The target is a DUF4176 domain-containing protein.

Target sequence: MNVLPIGSVVRLKNGDVKLMILNRAPLYNKNGIIGYFDYSACIYPTGKVEEQVYFFNHENIEEIYFEGYIDEEEELFQKQYQLKMKDIPYERFKIEVSVK

Starting nanobody, numbered sequentially along the chain: QVQLVESGGGLVQPGGSLRLSCAASGFTFSEKNMLQMGWFRQAPGQGLEAVAAISYDGSSTYYADSVKGRFTISRDNSKNTLYLQMNSLRAEDTAVYYCAAATADEASVFDATIYWGQGTLVTVSS

Modelled complex:
């Protein structure tokens, strides 16, 4: 699976806020056990304010407004990503449907 | 150098038990190293499956639904050893079992230090 480049602007199925992708395969602490999500992002267009970062997976995306910059360095990252992620000792977490 | 070595695999009948061990050399399981440890398995023709994980200090654990109630993960940081007690074994537990360690305090998978063992075969068959 190809991941979106950093700088991509998306909206999630359960929200109206635009998010800009900051990282791919960020680690997340869930009840003391470390796993990962496909993305972390900040709010578009205001950017990262303090520690406010959103974690989600590719299947949580409803709309992609903009794909970030892709050059030879990003193409290399995509290849390294596919190789790295096939055998990692972290669980891929999923977003809970009802978050209140 | 740095390595993880699994032991304790073998042939066992359904309903039986095995205890897997994973020993580190060249590094320590000290809580200061912030290493999450886990067991993963790969059955013939299948992808890698997470079986169980344990936090760096042992305070939190995770188990796949398929093994809950049957398997117990534990660690002894003073002995640099990780364990998996497997009870009530079933044919579908047949796999190569891998021990893994990874840093728990990094921002992304790409910043993490990851160690894998070479695997130990568990065969559950009549």
């Amino acid at each position: 699976m190809n991941v979106l480049p950093i700088g991509s602007v998306v909206r999630l199925k359960n929200g109206d806020v635009k998010l800009m992708i900051l990282n791919r395969a960020p680690l997340y602490n869930k009840n003391g056990i470390i796993g990962y999500f496909d993305y972390s992002a900040c709010i578009y267009p205001t950017g990262k304010v303090e520690e406010q970062v959103y974690f989600f997976n590719h299947e949580n995306i409803e709309e992609i407004y903009f794909e970030g910059y892709i050059d030879e360095e990003e193409e290399l990252f995509q290849k390294q990503y596919q190789l790295k992620m096939k055998d990692i000792p972290y669980e891929r977490f999923k977003i809970e449907v009802s978050v209140k | 150098q740095v390595q993880l070595v699994e032991s304790g695999g073998g042939l066992v009948q359904p309903g039986g038990s095995l205890r897997l061990s994973c020993a580190a050399s060249g590094f320590t399981f000290s809580e200061k190293n912030m290493l999450q440890m886990g067991w993963f398995r790969q059955a013939p023709g299948q992808g890698l499956e997470a079986v169980a994980a344990i936090s760096y200090d042992g305070s939190s654990t995770y188990y796949a639904d398929s093994v809950k109630g049957r398997f117990t993960i534990s660690r002894d940081n003073s002995k640099n050893t990780l364990y998996l007690q497997m009870n009530s074994l079933r044919a579908e537990d047949t796999a190569v079992y891998y021990c893994a360690a990874a840093t728990a305090d990094e921002a992304s998978v790409f910043d993490a230090t990851i160690y894998w063992g070479q695997g130990t075969l568990v065969t559950v068959s009549s």

All structures and binding changes described here are computed predictions, and none is confirmed by measurement.

## Round 1: p.Ala107Arg

The starting nanobody is the first reference. The mutation p.Ala107Arg replaces a CDR3 alanine that shares a backbone hydrogen bond with target Leu27. Per the model, binding moves neither up nor down appreciably, and the reference stays.

Arginine keeps the same bond, probably because a contact between backbones depends little on the side chain.

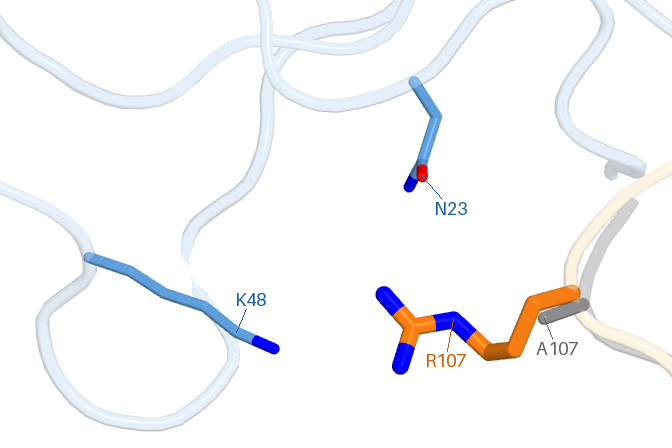
The p.Ala107Arg site, with the old side chain in gray, the new one in orange, and target Asn23 and Lys48 in blue. Throughout, dashed lines are the polar contacts of just the one model drawn; the text counts only contacts that most of the models share.

## Round 2: p.Val109Ala

In CDR3, Val109 bonds backbone to backbone with target Ala25 and nestles among Ala25, Tyr36, Lys84, Met85, Ile88 and Tyr90. Modeling suggests that p.Val109Ala greatly loosens binding versus the reference.

The variant cannot be placed reliably on the target. Losing two methyl groups plausibly leaves this largely hydrophobic pocket underfilled.

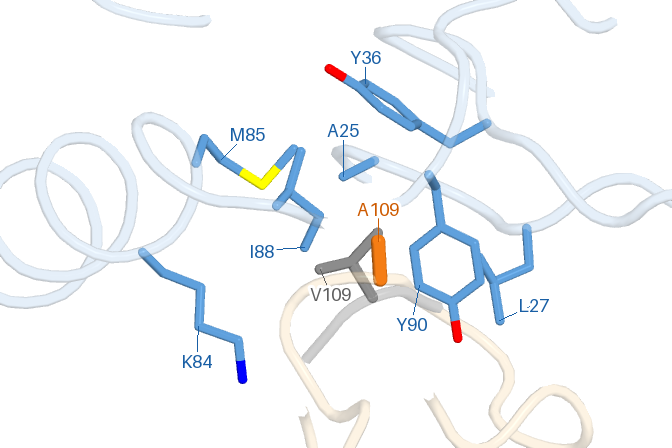
The p.Val109Ala site with target Ala25, Tyr36, Met85, Ile88 and Tyr90.

## Round 3: p.Ala100Val

Ala100 of CDR3 rests against target Pro89. Built from the reference, the p.Ala100Val variant is predicted to be much the weaker binder.

Valine still meets Pro89, but binder Trp116 loses its hydrogen bond and packing with target Asp87, which binder Leu48 now touches. The added bulk may shift how this target loop lies against the framework.

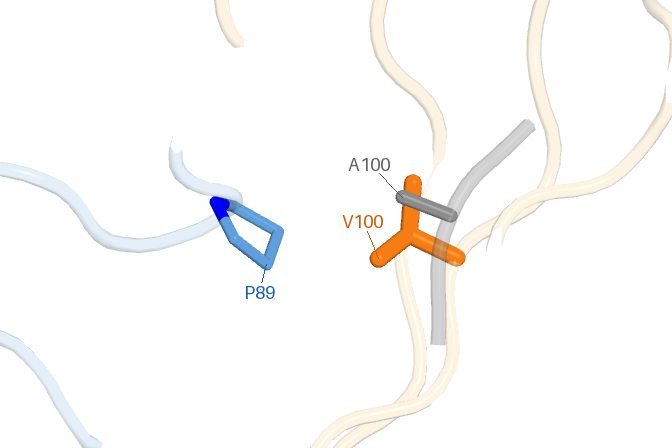
The p.Ala100Val site with target Pro89.

## Round 4: p.Val109Met

The mutation p.Val109Met lengthens the CDR3 side chain surrounded by target residues including Tyr36, Met85 and Tyr90. Per the model, binding moves sharply downward from the reference.

No dependable arrangement of the complex emerges. Hydrophobicity alone seems insufficient here, and the pocket may prefer valine's compact, branched shape.

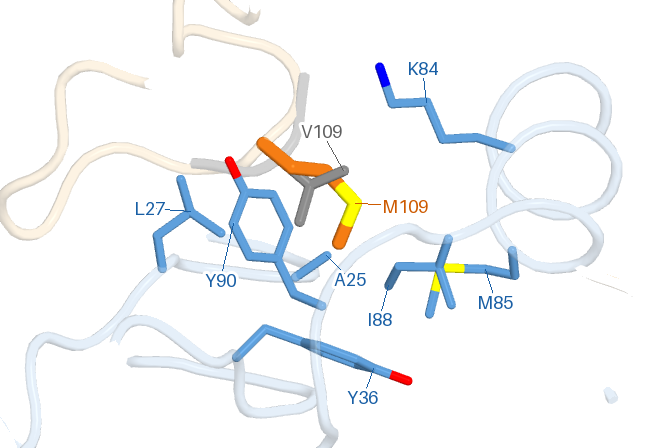
The p.Val109Met site with target Ala25, Tyr36, Met85, Ile88 and Tyr90.

## Round 5: p.Ser55Pro

Ser55 in CDR2 only grazes target Gly32 and Ile33. The modeled complex suggests that p.Ser55Pro loosens binding considerably versus the reference.

Proline sits against both residues, while binder Ser60 loses its packing against them. The rigid ring may reshape CDR2, gaining contact at a neighbor's expense.

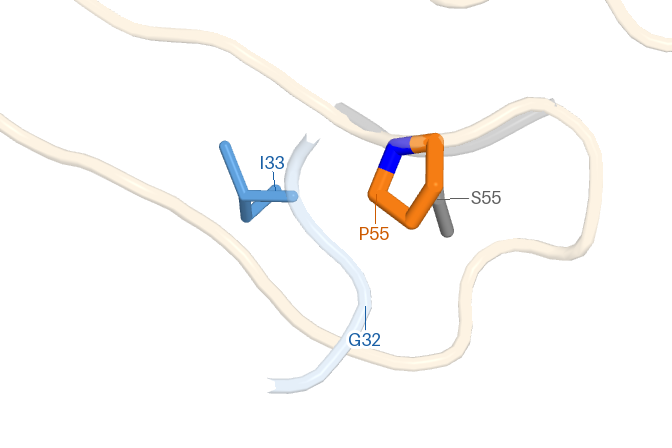
The p.Ser55Pro site with target Gly32 and Ile33.

## Round 6: p.Ala102Met

Ala102 in CDR3 lies against target Tyr90. The p.Ala102Met variant is predicted to be a weaker binder than the reference.

Methionine reaches target Pro89 as well as Tyr90, so the contacts alone do not explain the decline. Fitting a long chain here may carry a cost in strain.

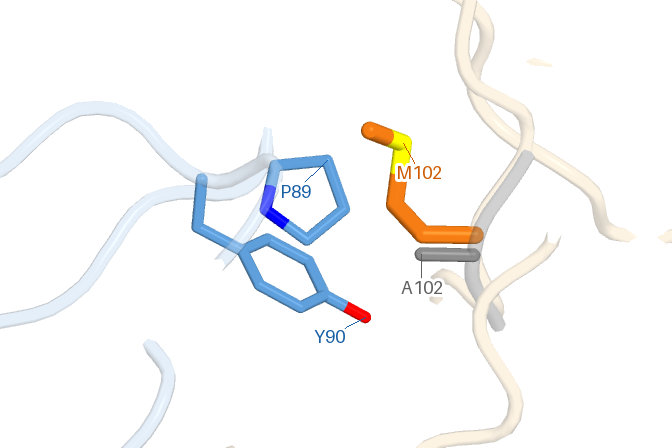
The p.Ala102Met site with target Pro89 and Tyr90.

## Round 7: p.Ser55Tyr

The mutation p.Ser55Tyr puts an aromatic ring where the CDR2 serine skims target Gly32 and Ile33. Computed binding falls steeply relative to the reference.

The model leaves the variant's placement uncertain. Tyrosine may simply be too large for the space beside this target loop.

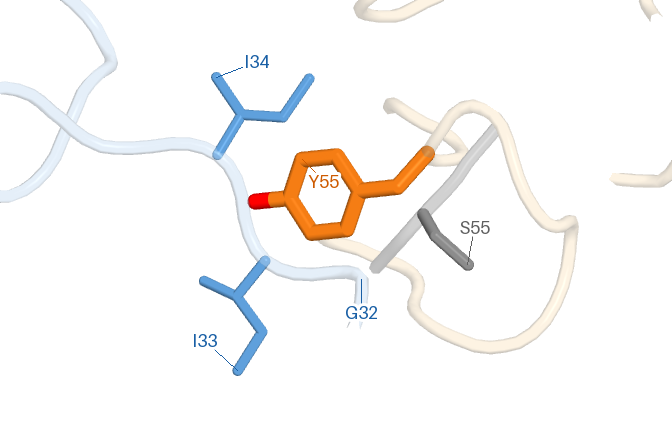
The p.Ser55Tyr site with target Gly32, Ile33 and Ile34.

## Round 8: p.Thr103Lys

Thr103 in CDR3 hydrogen-bonds through its backbone to target Tyr90. The modeled complex suggests that p.Thr103Lys makes binding far looser than in the reference.

The bond survives, but binder Phe110 loses contact with target Met85. Threonine's branched side chain may help shape CDR3, so a residue that binds through its backbone is not always free to vary.

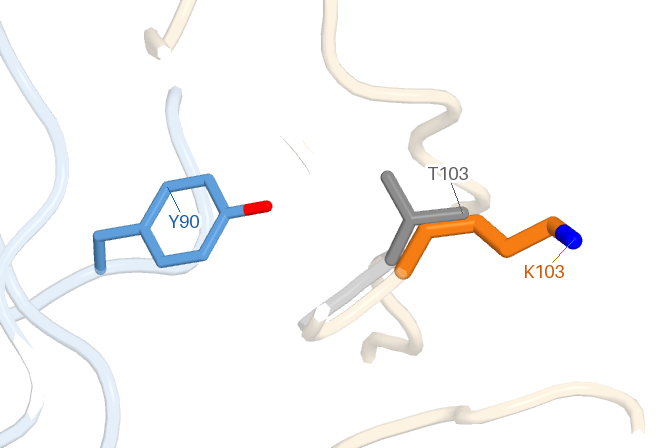
The p.Thr103Lys site with target Tyr90.

## Round 9: p.Ala112Lys

Ala112 is another CDR3 residue leaning on target Tyr90. Derived from the reference, the p.Ala112Lys variant is expected to bind far more weakly.

Its modeled position is too uncertain to assign contacts. A long, positive side chain could crowd Tyr90 or repel nearby target Lys84.

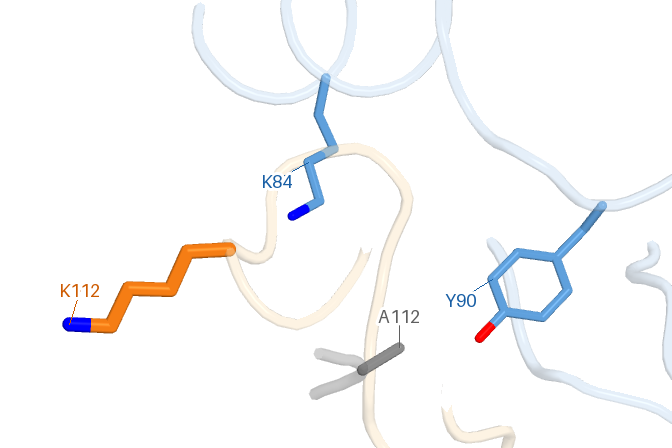
The p.Ala112Lys variant overlaid on the reference pose, with target Lys84 and Tyr90.

## Round 10: p.Ser55Arg

The mutation p.Ser55Arg brings a charge to the CDR2 position that lightly brushes target Gly32 and Ile33. Per the model, binding drops far below that of the reference.

Arginine contacts Gly32, which does not account for the drop. With proline, tyrosine and arginine all faring badly, the position probably needs serine's small size or its hydroxyl.

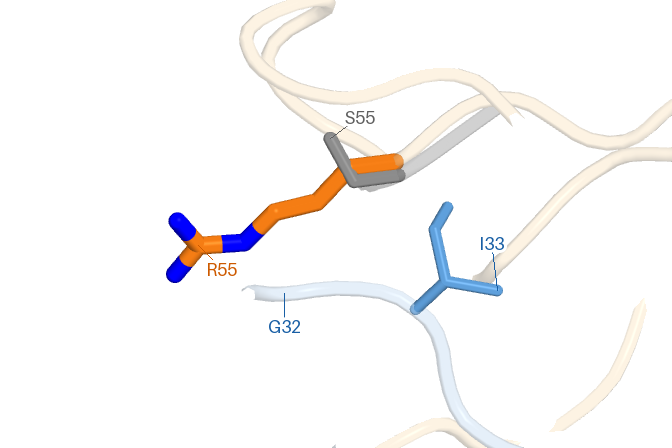
The p.Ser55Arg site with target Gly32 and Ile33.

## Round 11: p.Glu106Arg

Glu106 in CDR3 makes only glancing contact with target Leu27. The modeled complex suggests that p.Glu106Arg leaves binding essentially unchanged, and the reference is retained.

Arginine is just as marginal a neighbor of Leu27. Tolerance of a charge reversal suggests that this side chain mostly faces solvent.

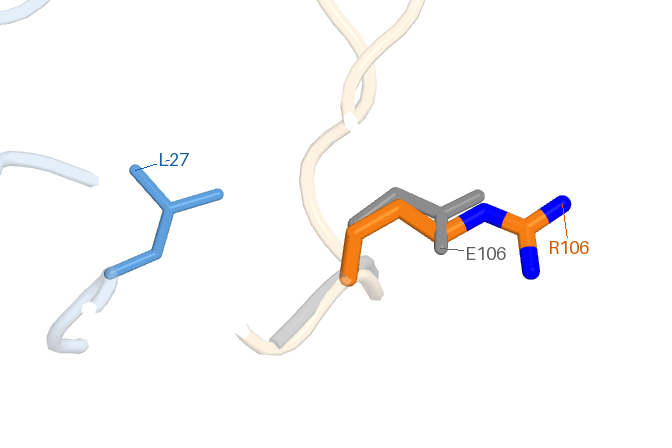
The p.Glu106Arg site with target Leu27.

## Round 12: p.Ser108Asp

Ser108 in CDR3 lies loosely along the target stretch from Asn23 to Leu27. The p.Ser108Asp variant is predicted to bind about as strongly as the reference and is not carried forward.

Aspartate gains a hydrogen bond to target Asn23. The cost of stripping water from its carboxylate may cancel that benefit.

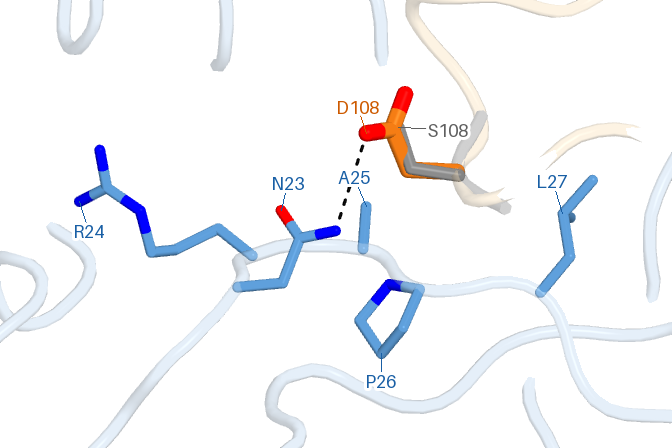
The p.Ser108Asp site with target Asn23 through Leu27.

## Round 13: p.Tyr62Lys

Tyr62 in CDR2 rests on target Ile33 and Glu91 and hydrogen-bonds to the latter. Per the model, binding after p.Tyr62Lys moves upward, and this variant becomes the reference.

Lysine keeps the Ile33 contact and forms a salt bridge with Glu91. It likely suits the site because its hydrocarbon stem can lie against isoleucine while its positive tip pairs with glutamate.

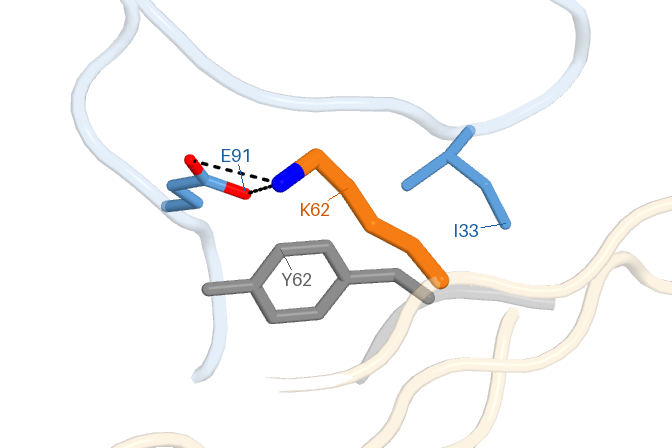
The p.Tyr62Lys site with target Ile33 and Glu91.

## Round 14: p.Ile114Ala

In the new reference, Ile114 of CDR3 contacts target Ile88 and Pro89. The modeled complex suggests that p.Ile114Ala loosens binding, so isoleucine stays.

Alanine reaches only Pro89. Binder Phe40 gains contact with target Tyr90, but binder Val109 and Phe110 lose touch with target Met85 and Ala25, respectively. Isoleucine's bulk probably both covers the target loop and steadies CDR3.

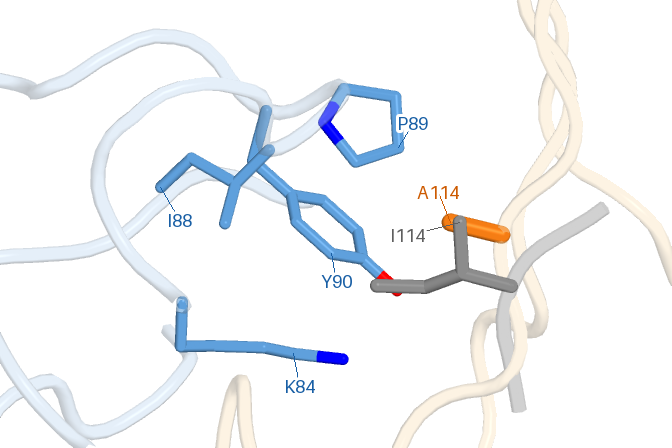
The p.Ile114Ala site with target Lys84, Ile88, Pro89 and Tyr90.

## Round 15: p.Phe110Met

Phe110 in CDR3 presses against target Ala25 and the helical residues Phe77, Tyr81, Lys84 and Met85. Built from the reference, the p.Phe110Met variant is predicted to be the stronger binder and takes its place.

Methionine lies along target Phe77, Gln80, Tyr81 and Lys84. New hydrogen bonds link binder Ser108 to the backbone of target Arg24, and the backbone of binder Ala112 to Lys84. A flexible hydrophobic chain may let CDR3 settle more snugly than the rigid ring allows.

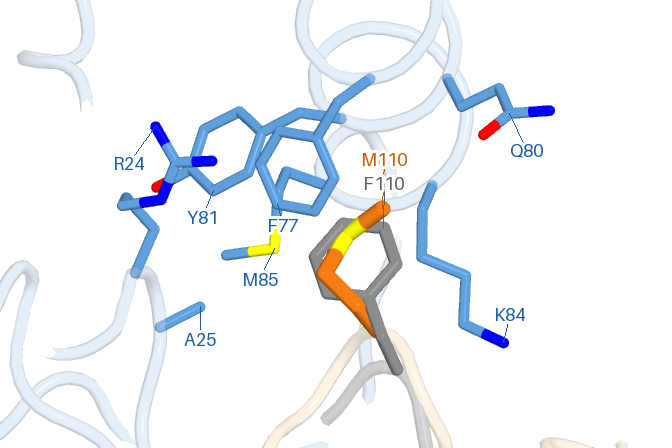
The p.Phe110Met site with target Ala25, Phe77, Gln80, Tyr81, Lys84 and Met85.

## Round 16: p.Val109Ala

With Lys62 and Met110 in the reference, binder Val109 keeps its backbone bond to target Ala25 and touches Ala25, Leu27, Tyr36, Met85, Ile88 and Tyr90. Per the model, binding after p.Val109Ala moves downward, and valine is kept.

Alanine preserves the bond but loses packing against Ala25, Leu27 and Tyr36. Binder Ile114 and Trp116 also part from target Tyr90 and Ile88, respectively. New contacts from binder Ala104 to target Ile34, and from Met110 to target Lys84 and Met85, apparently cannot make up for an underfilled pocket.

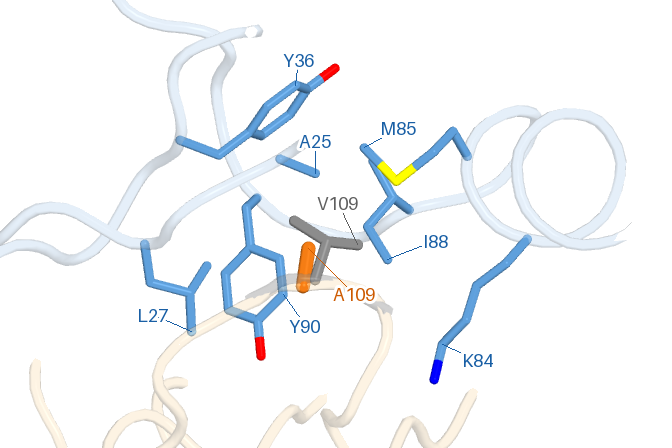
The p.Val109Ala site with target Ala25, Leu27, Tyr36, Met85, Ile88 and Tyr90.

## The resulting design

The best design carries p.Tyr62Lys and p.Phe110Met. Its interface is modeled with confidence, and its predicted binding is far better than that of the starting nanobody.

Final sequence: QVQLVESGGGLVQPGGSLRLSCAASGFTFSEKNMLQMGWFRQAPGQGLEAVAAISYDGSSTKYADSVKGRFTISRDNSKNTLYLQMNSLRAEDTAVYYCAAATADEASVMDATIYWGQGTLVTVSS

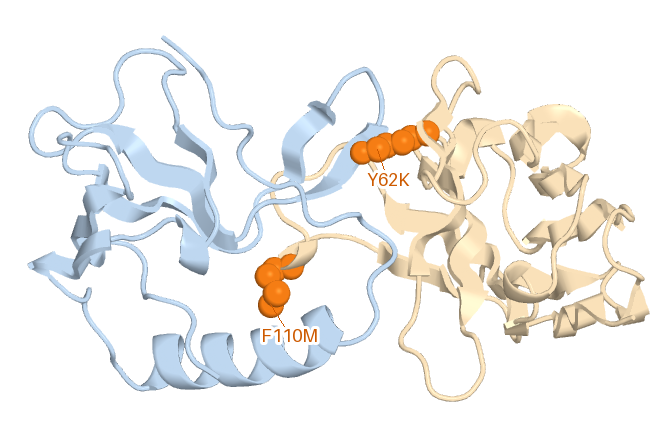
The final complex, with the target in pale blue, the binder in pale orange, and binder Lys62 and Met110 as orange spheres.

The predictions favor a binder whose CDR3 bonds to the backbone of target Ala25 and Leu27, fills the adjoining pocket with valine at 109, and lays a flexible methionine at 110 along the target helix. In CDR2, they favor lysine at 62 to pair with target Glu91, even though the like charge of target Lys30 is close by.

Around target Ile88, Pro89 and Tyr90, the preferred binder combines small alanines at 100, 102 and 112 with a bulkier isoleucine at 114 and threonine at 103. Framework Phe40 and Trp116 also cover this loop, and CDR1 Gln36 bonds to target Ile34, although these positions remain untested.

The models argue against shrinking binder residues 109 or 114, lengthening 109, or putting larger side chains at 55, 100, 102, 103 or 112. The charge changes tried at 106, 107 and 108 are tolerated but bring no predicted gain.